# Tuning a minibinder against ribosomal RNA large subunit methyltransferase E

The target is bacterial ribosomal RNA large subunit methyltransferase E: MKQYRDYYFRKAKQENYPARSVYKLQEMDKAHRLLRAGQKVLDLGACPGSWTLYAAERVGPGGWVLGIDLNVPDTVFPEQVTFLQADIFARPPEFLERAEFLAPFDVVMSDMAPKTTGSRFTDQARSIQLVEAAFAVAGEWLAAGGTFIAKVFEGPDVRPFVQSIRPHFTKVSMVKPHSSRAESKEIFILGTGFAPPEPE

The starting design is a helical minibinder of 83 residues: QLLKKAKKYYELKEELMKQGPAAYVEFLKTLSPLQVVDFFKARAKLSGVKLSDEDAIKRYMFVLGAEKNYKEYLKEFKEEKKQ

Predicted complex (target, then binder):
């Protein structure tokens, strides 16, 4: 087991984050300036809440974070956060009401991943389906000029997906954070400068 | 000074949250509409954000989970502000 993997686990506990995945978001935010004070953030698949907490800190008391997950986190959130237990893809009324109240969002982010099956092919296919679903949510709720961030497992469908969303952003990048484990096949898709579809 | 008031409001919020989210929500419910707007606008300035009166009220509704009441509360605020 590599020493730097243990480092980030210990760091997360010292800084009171539920999971070390927060340092992947922090690295990307520092590099790409993704989060700013006052922004409205939608956090999909947000448990255990590390990304939610980080976003809340970055947007501050003048910003807004709406997190949603199937599970309930143990994490205590600051007031700029509302955290919903629901299936985002079932279009739950309590999510729609809160999203409509806040919309549009400056950032839509997703750290969702399928449970690994041990089959690379199966896990990659499930991962891209989650990213496609997350982007559908972003297309509905993301502001013009907004940012989309999503985890995906490397695989043959990633580049076609990136090409399919490229017309909707001024820039689309694929990012592998240095804080990711070496054996991990995860990468992040980063779309900035969102352009909603032109009306007919 | 506005910064001094904003820090006092932040510290009060932090102290109430240590008692639990319910304590903070009960405190917020004791505030008048004018006090709500003042409380949230002052605290947002700590991060360099200038909330409108409307956004401060939206924040109050968001924290309470009472978004459905926003328009009615905004009317109440506007009436109180005229006095």
């Amino acid at each position: 087991m590599k020493q730097y993997r243990d480092y980030y686990f210990r760091k997360a506990k010292q800084e009171n984050y539920p999971a070390r995945s927060v340092y992947k978001l922090q690295e990307m935010d520092k590099a790409h300036r993704l989060l700013r004070a006052g922004q409205k953030v939608l956090d999909l698949g947000a448990c255990p809440g590390s990304w939610t907490l980080y976003a809340a800190e970055r947007v501050g008391p003048g910003g807004w974070v709406l997190g949603i997950d199937l599970n309930v986190p143990d994490t205590v959130f600051p007031e700029q956060v509302t955290f919903l237990q629901a299936d985002i893809f079932a279009r739950p009324p309590e999510f729609l009401e809160r999203a409509e109240f806040l919309a549009p969002f400056d950032v839509v982010m997703s750290d969702m991943a399928p449970k690994t099956t041990g089959s690379r092919f199966t896990d990659q296919a499930r991962s891209i389906q989650l990213v496609e679903a997350a982007f559908a949510v972003a297309g509905e709720w993301l502001a013009a000029g907004g940012t989309f961030i999503a985890k995906v497992f490397e695989g043959p469908d990633v580049r076609p997906f990136v090409q399919s969303i490229r017309p909707h952003f001024t820039k689309v990048s694929m990012v592998k954070p240095h804080s990711s484990r070496a054996e991990s096949k995860e990468i992040f898709i980063l779309g900035t400068g969102f352009a909603p579809p032109e009306p007919e | 000074q506005l910064l001094k008031k904003a820090k006092k409001y932040y510290e009060l919020k932090e102290e109430l949250m240590k008692q639990g989210p319910a304590a903070y929500v009960e405190f917020l419910k004791t505030l008048s509409p004018l006090q709500v707007v003042d409380f949230f606008k002052a605290r947002a300035k700590l991060s360099g954000v200038k909330l409108s009166d409307e956004d401060a009220i939206k924040r109050y509704m968001f924290v309470l989970g009472a978004e459905k009441n926003y328009k009615e509360y905004l009317k109440e605020f506007k009436e109180e502000k005229k006095q």

Every structure and every verdict here comes from prediction, with nothing measured in a lab.

The site on the target has a hydrophobic patch, where W64 on a strand is joined by F101 and L102 on a helix. Target loops supply A37 and G38, the backbone of P61 to G63, and the acidic E79. The binder lays helix 4 across this surface, using K58, R59, F62 and V63. Its Y24 and R43 meet the target's E79, its S47 and V49 rest on the glycine-containing loops, and its helix 5 faces the target helix.

## The rim and the target helix

Round 1 makes two changes, S47N and Y70Q, and comes out far behind the starting design in the prediction. Originally S47, on binder helix 3, rests against the target's P61, while Y70, on helix 5, lies against the target's F101. The variant cannot be placed reliably, so its contacts are unknown. Losing an aromatic partner for F101 is a plausible cost, but the two changes cannot be judged separately.

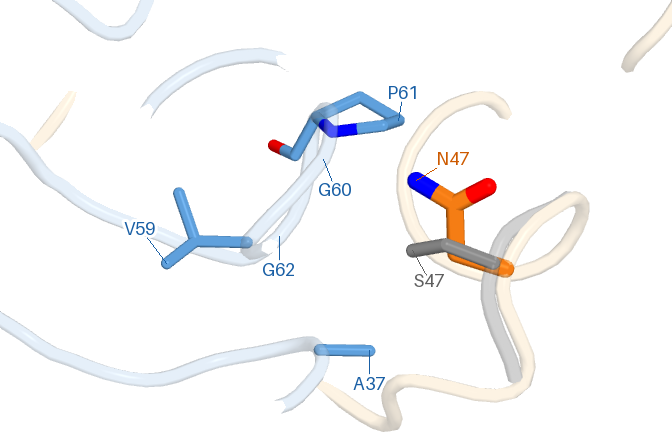
S47N is overlaid on the earlier pose, with the old side chain in gray, the new one in orange, and target residues including A37, P61 and G62 in blue. In every panel, a dashed line is a polar contact in that particular model; a bond that most other predictions lack is treated as absent in the text.

Round 2 tries K68Y, which the prediction puts far behind the parent sequence, the best design so far. The lysine on helix 5 lies against the target's E97, and the tyrosine variant has no dependable pose. A flexible, positive side chain may suit that acidic neighbor better than a bulky ring, although no salt bridge is modelled there.

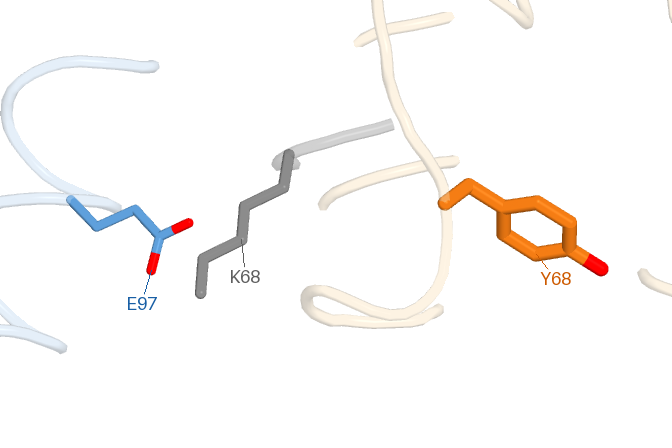
K68Y is overlaid on the earlier pose beside target residue E97.

In round 3, K58H comes out far behind. The lysine on helix 4 lies against the target's W64 and F101, and with histidine the binder's placement becomes uncertain. Lysine's long hydrocarbon stem can stretch along aromatic rings, which a shorter, stiffer histidine may be unable to do. The starting design remains the parent sequence.

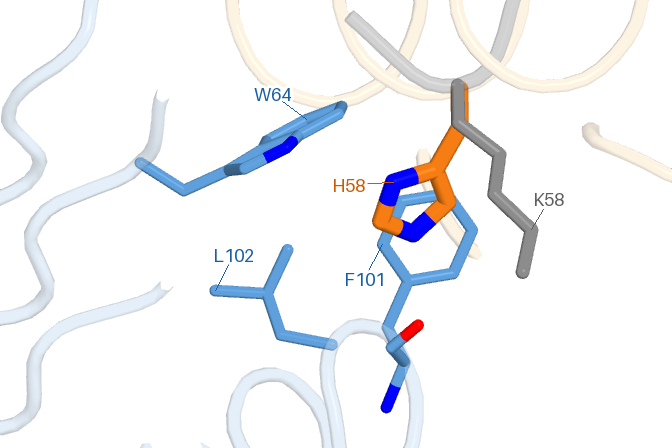
K58H is overlaid on the earlier pose with target residues W64, F101 and L102.

## The target's N-terminus and the hydrophobic center

Round 4 combines K18Q with M61F and comes out ahead in the prediction. On binder helix 1, K18 has no lasting contact with the target, whereas Q18 nestles against the target's Y4 and Y8 and hydrogen bonds to Y8. On helix 4, position 61 only grazes the target's F101, as either methionine or phenylalanine. The binder's K58 also comes near the target's K40, a like charge.

A neutral amide suits tyrosines because it can both lie against a ring and pair with a hydroxyl. That offers a possible explanation, but neither change is tested alone. Both are carried into the new parent sequence.

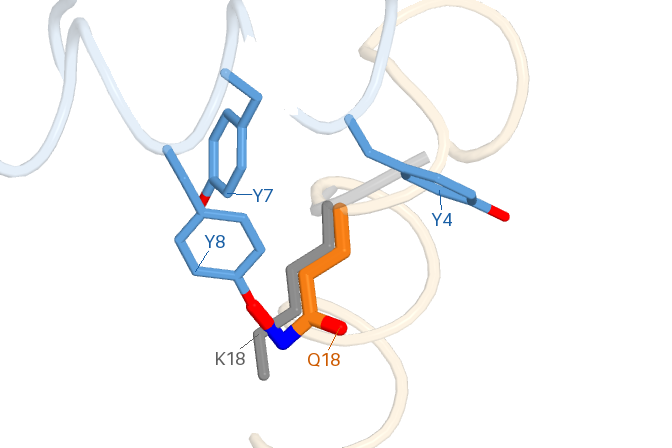
K18Q appears with target residues Y4, Y7 and Y8, with the old binder overlaid on the new pose.

Round 5 introduces R43Y and F62L, and the pair falls behind. R43, on helix 3, forms a salt bridge with the target's E79; tyrosine touches E79 and P61 but has no charge to offer. F62, on helix 4, sits among the target's W64, Q80, V81, T82 and L102. Leucine keeps W64 and L102 and reaches F101, but lets go of Q80 through T82.

Elsewhere, the binder's K13 gains a salt bridge to E79, while its K58 leaves W64 and its L51 leaves the target's G62. The lost arginine, the smaller central side chain or both could account for the decline.

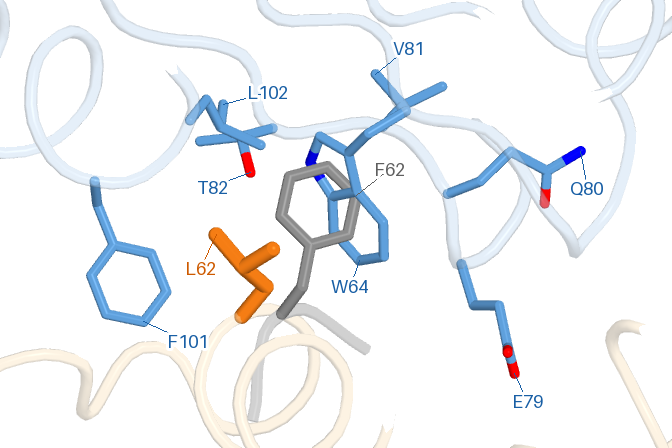
F62L is shown among target residues W64, E79 to T82, F101 and L102.

With E11K, round 6 finishes about level with the parent sequence and is not kept. Neither side chain at this helix 1 position holds a contact with the target, which probably explains why reversing the charge matters so little. Some added packing between the binder's E67 and the target's R98 brings no clear gain.

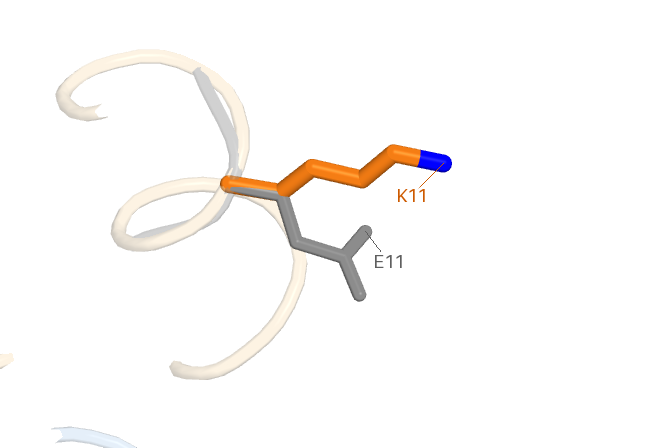
E11K is shown with the old binder overlaid on the new pose and no target residue near enough to draw.

## The E79 loop and the glycine-containing loops

Round 7 pairs Y24N with K68N, and the prediction is roughly unchanged. Y24, on helix 2, leans on the target's E79 and hydrogen bonds to it, while the shorter asparagine does neither. K68 has no stable contact in the current parent sequence, and N68 just brushes the target's E97.

The binder's V63 and L51 also lose their contacts with E79 and G62, respectively. In exchange, its P21 meets E79, its S47 bonds to the backbone of G62, and its F62 reaches the target's F101. These gains may offset the losses. Neither change is carried forward.

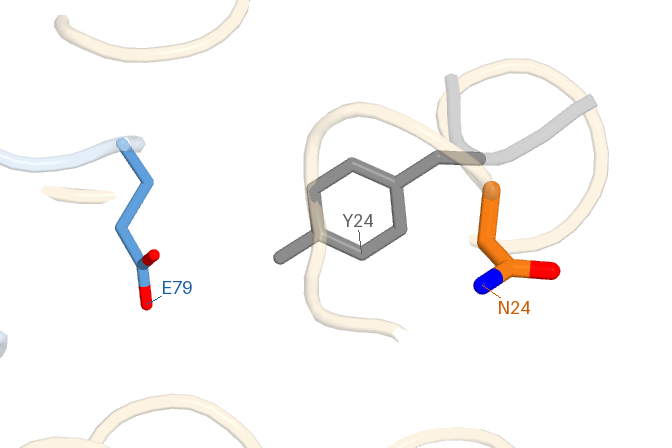
Y24N is shown beside target residue E79.

Round 8 pairs Y24N with V49Q and lands far behind. N24 again gives up the target's E79. V49, in the loop after binder helix 3, fits against the target's A37, G38 and G62; glutamine instead touches P61 and hydrogen bonds to the G62 backbone. The whole binder shifts, and although new contacts form, its K58 loses a hydrogen bond to the backbone of the target's F101.

Because Y24N is tolerated in round 7, suspicion falls on V49Q, though it is never tested alone. A compact valine may fit these loops better than a long polar side chain.

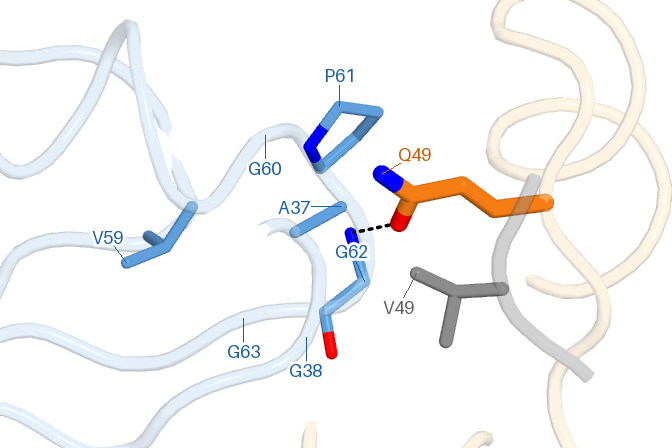
V49Q is shown with target residues A37, G38 and V59 to G63.

## The flanks of the interface

Round 9 tests E14D, which comes out about even and is not adopted. E14, on binder helix 1, hydrogen bonds to the target's Y7 and forms a salt bridge with the target's K11. Aspartate has the same charge but is one carbon shorter, and it sustains neither contact. These peripheral polar interactions therefore seem to contribute little.

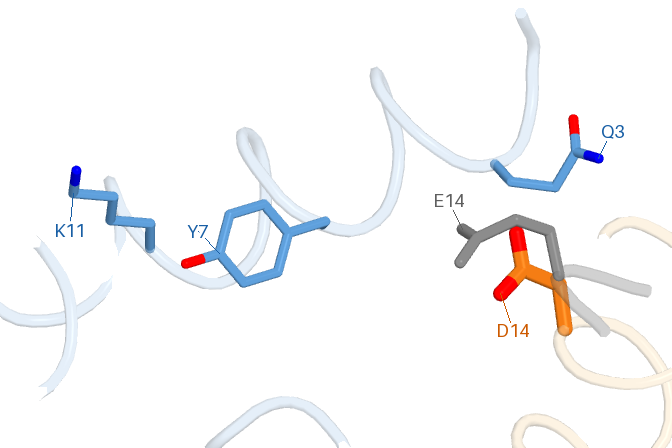
E14D is shown with target residues Q3, Y7 and K11.

In round 10, K68N alone drops far behind the parent sequence. The lysine has no persistent target contact, yet the asparagine variant cannot be placed with confidence. The contacts do not explain this, especially as the same change is tolerated alongside Y24N in round 7. The effect of replacing K68 apparently depends on the rest of the sequence.

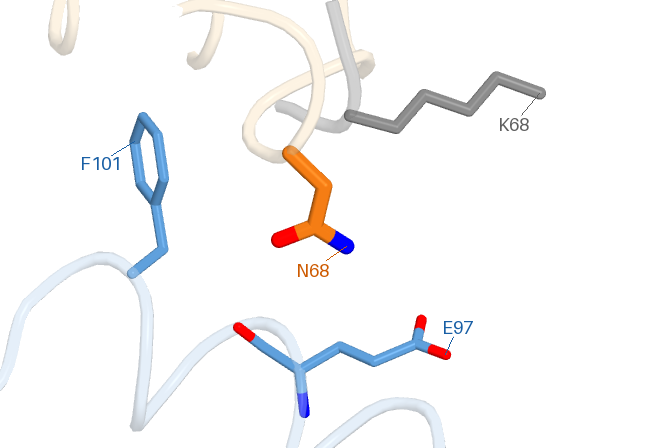
K68N is overlaid on the earlier pose near target residues E97 and F101.

Round 11 brings Q19N, and the result is close to a tie. On helix 1, glutamine only skims the target's Y4, and asparagine makes no regular contact. There seems to be little to lose here, and the parent sequence stays as it is.

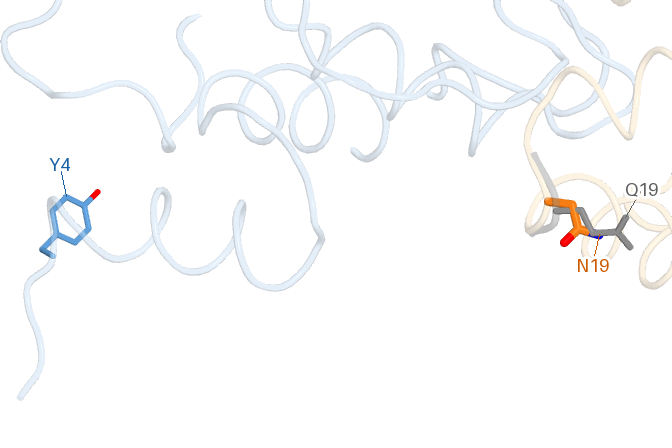
Q19N is shown next to target residue Y4.

## In and around the P61 to W64 stretch

Round 12 makes the change R59K and comes out ahead in the prediction. The arginine on helix 4 hydrogen bonds to the backbone of the target's P61 and G63 and lies against G62 and W64. Lysine preserves those bonds and the W64 contact but no longer rests on G62, and the binder's S47 eases away from P61.

Lysine's compact charged tip may fit among the backbone carbonyls more easily than arginine's broad one, though no new contact accounts for the gain. K59 joins the parent sequence.

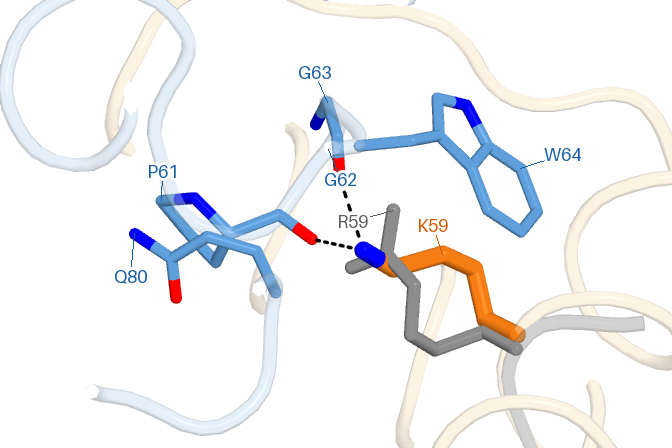
R59K is shown with target residues P61 to W64 and Q80.

Round 13 tries F40H, which trails the updated parent sequence. F40, on helix 3, has only a glancing contact with the target's E79, and histidine has no consistent one. At the target's G62, the binder's L51 loses contact while its K59 gains it. These small shifts explain little; the phenylalanine may instead support the binder's own fold in a way that a more polar ring cannot.

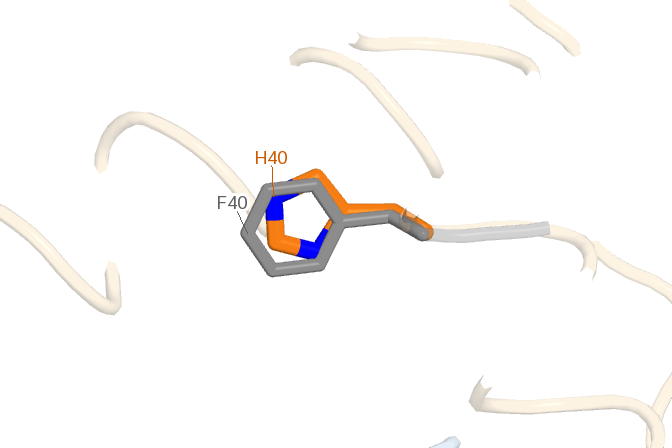
F40H is shown with the old binder overlaid on the new pose and no target residue within drawing range.

Round 14 combines L51Q and K59N, and the prediction places it far behind. In the binder's loop, L51 rests on the target's G62, and glutamine trades that packing for a hydrogen bond to the G62 backbone. N59 still touches the target's W64 and now hydrogen bonds to it, but loses the backbone bonds to P61 and G63.

New contacts from the binder's R43 to P61 and from its K13 to E79 do not make up the difference. Asparagine is probably too short to do the lysine's job, although the loss of leucine may also matter.

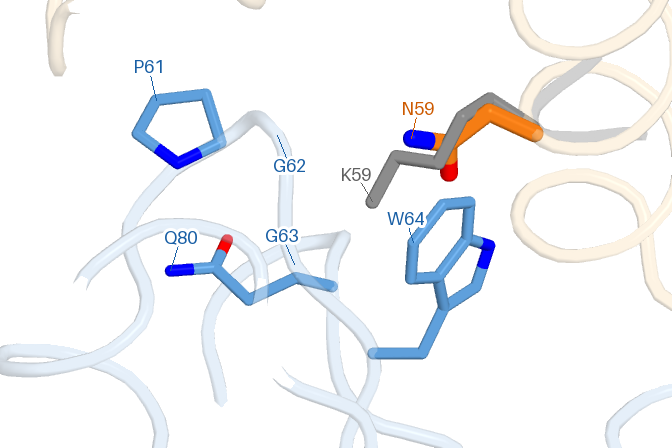
K59N is shown with target residues P61 to W64 and Q80.

Round 15 tests S47Y with F61I and ends about level. S47, on helix 3, lightly touches the target's A37 and P61, whereas tyrosine settles against G60 and P61. On helix 4, isoleucine makes firmer contact with the target's F101 than phenylalanine does, and the binder's K13 also reaches E79. The extra packing brings no clear predicted benefit, so neither change is kept.

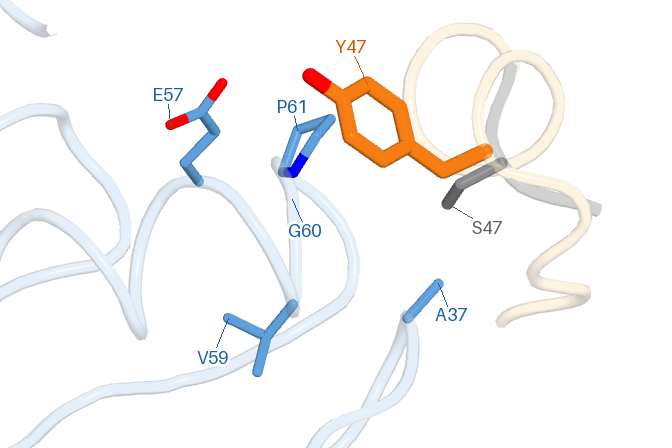
S47Y appears with target residues including A37, G60 and P61, with the old binder overlaid on the new pose.

## What this target wants from a binder

The best design overall is the one from round 12, which carries K18Q, R59K and M61F. It comes out far ahead of the start, with a confidently predicted interface.

Its sequence is: QLLKKAKKYYELKEELMQQGPAAYVEFLKTLSPLQVVDFFKARAKLSGVKLSDEDAIKKYFFVLGAEKNYKEYLKEFKEEKKQ

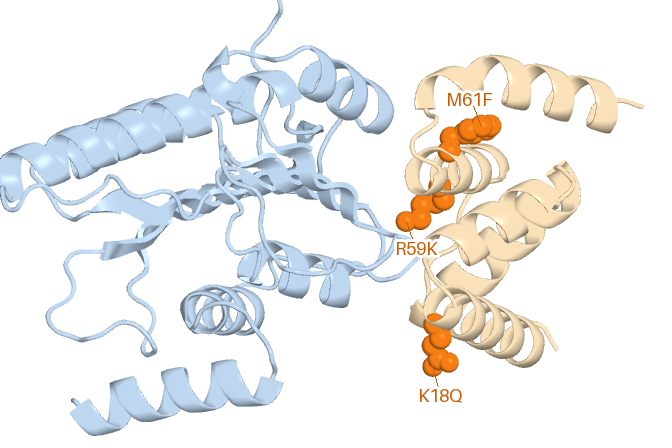
The final complex shows the target in pale blue and the binder in pale orange, with the side chains changed by K18Q, R59K and M61F as orange spheres.

The predictions favor an interface built on binder helix 4. Position 59 suits a long, positive side chain that reaches the backbone of the target's P61 and G63, with lysine ahead of arginine. K58 lays its long stem against the target's W64 and F101, and the aromatic F62 spans the surface between W64, Q80 to T82 and L102.

Around that center, the favored design keeps hydrophobic V49 and L51 on the target's glycine-containing loops. It surrounds the target's E79 with positive R43, Y24 and V63, although Y24 can be spared in at least one setting. On helix 5, acidic E67 pairs with the target's R98 and aromatic Y70 meets F101. Binder residues Q18 and F61 are favored as a pair, and the evidence for positions 43, 49, 51, 62 and 70 likewise comes from paired changes.

The predictions argue against histidine at binder positions 40 and 58, and suggest caution with glutamine at 49 or 51, a short side chain at 59, or a smaller one at 62. K68 is safest left alone despite its sparse contacts. The changes tried at positions 11, 14 and 19 make little difference, and added contacts at the rim do not by themselves promise stronger predicted binding.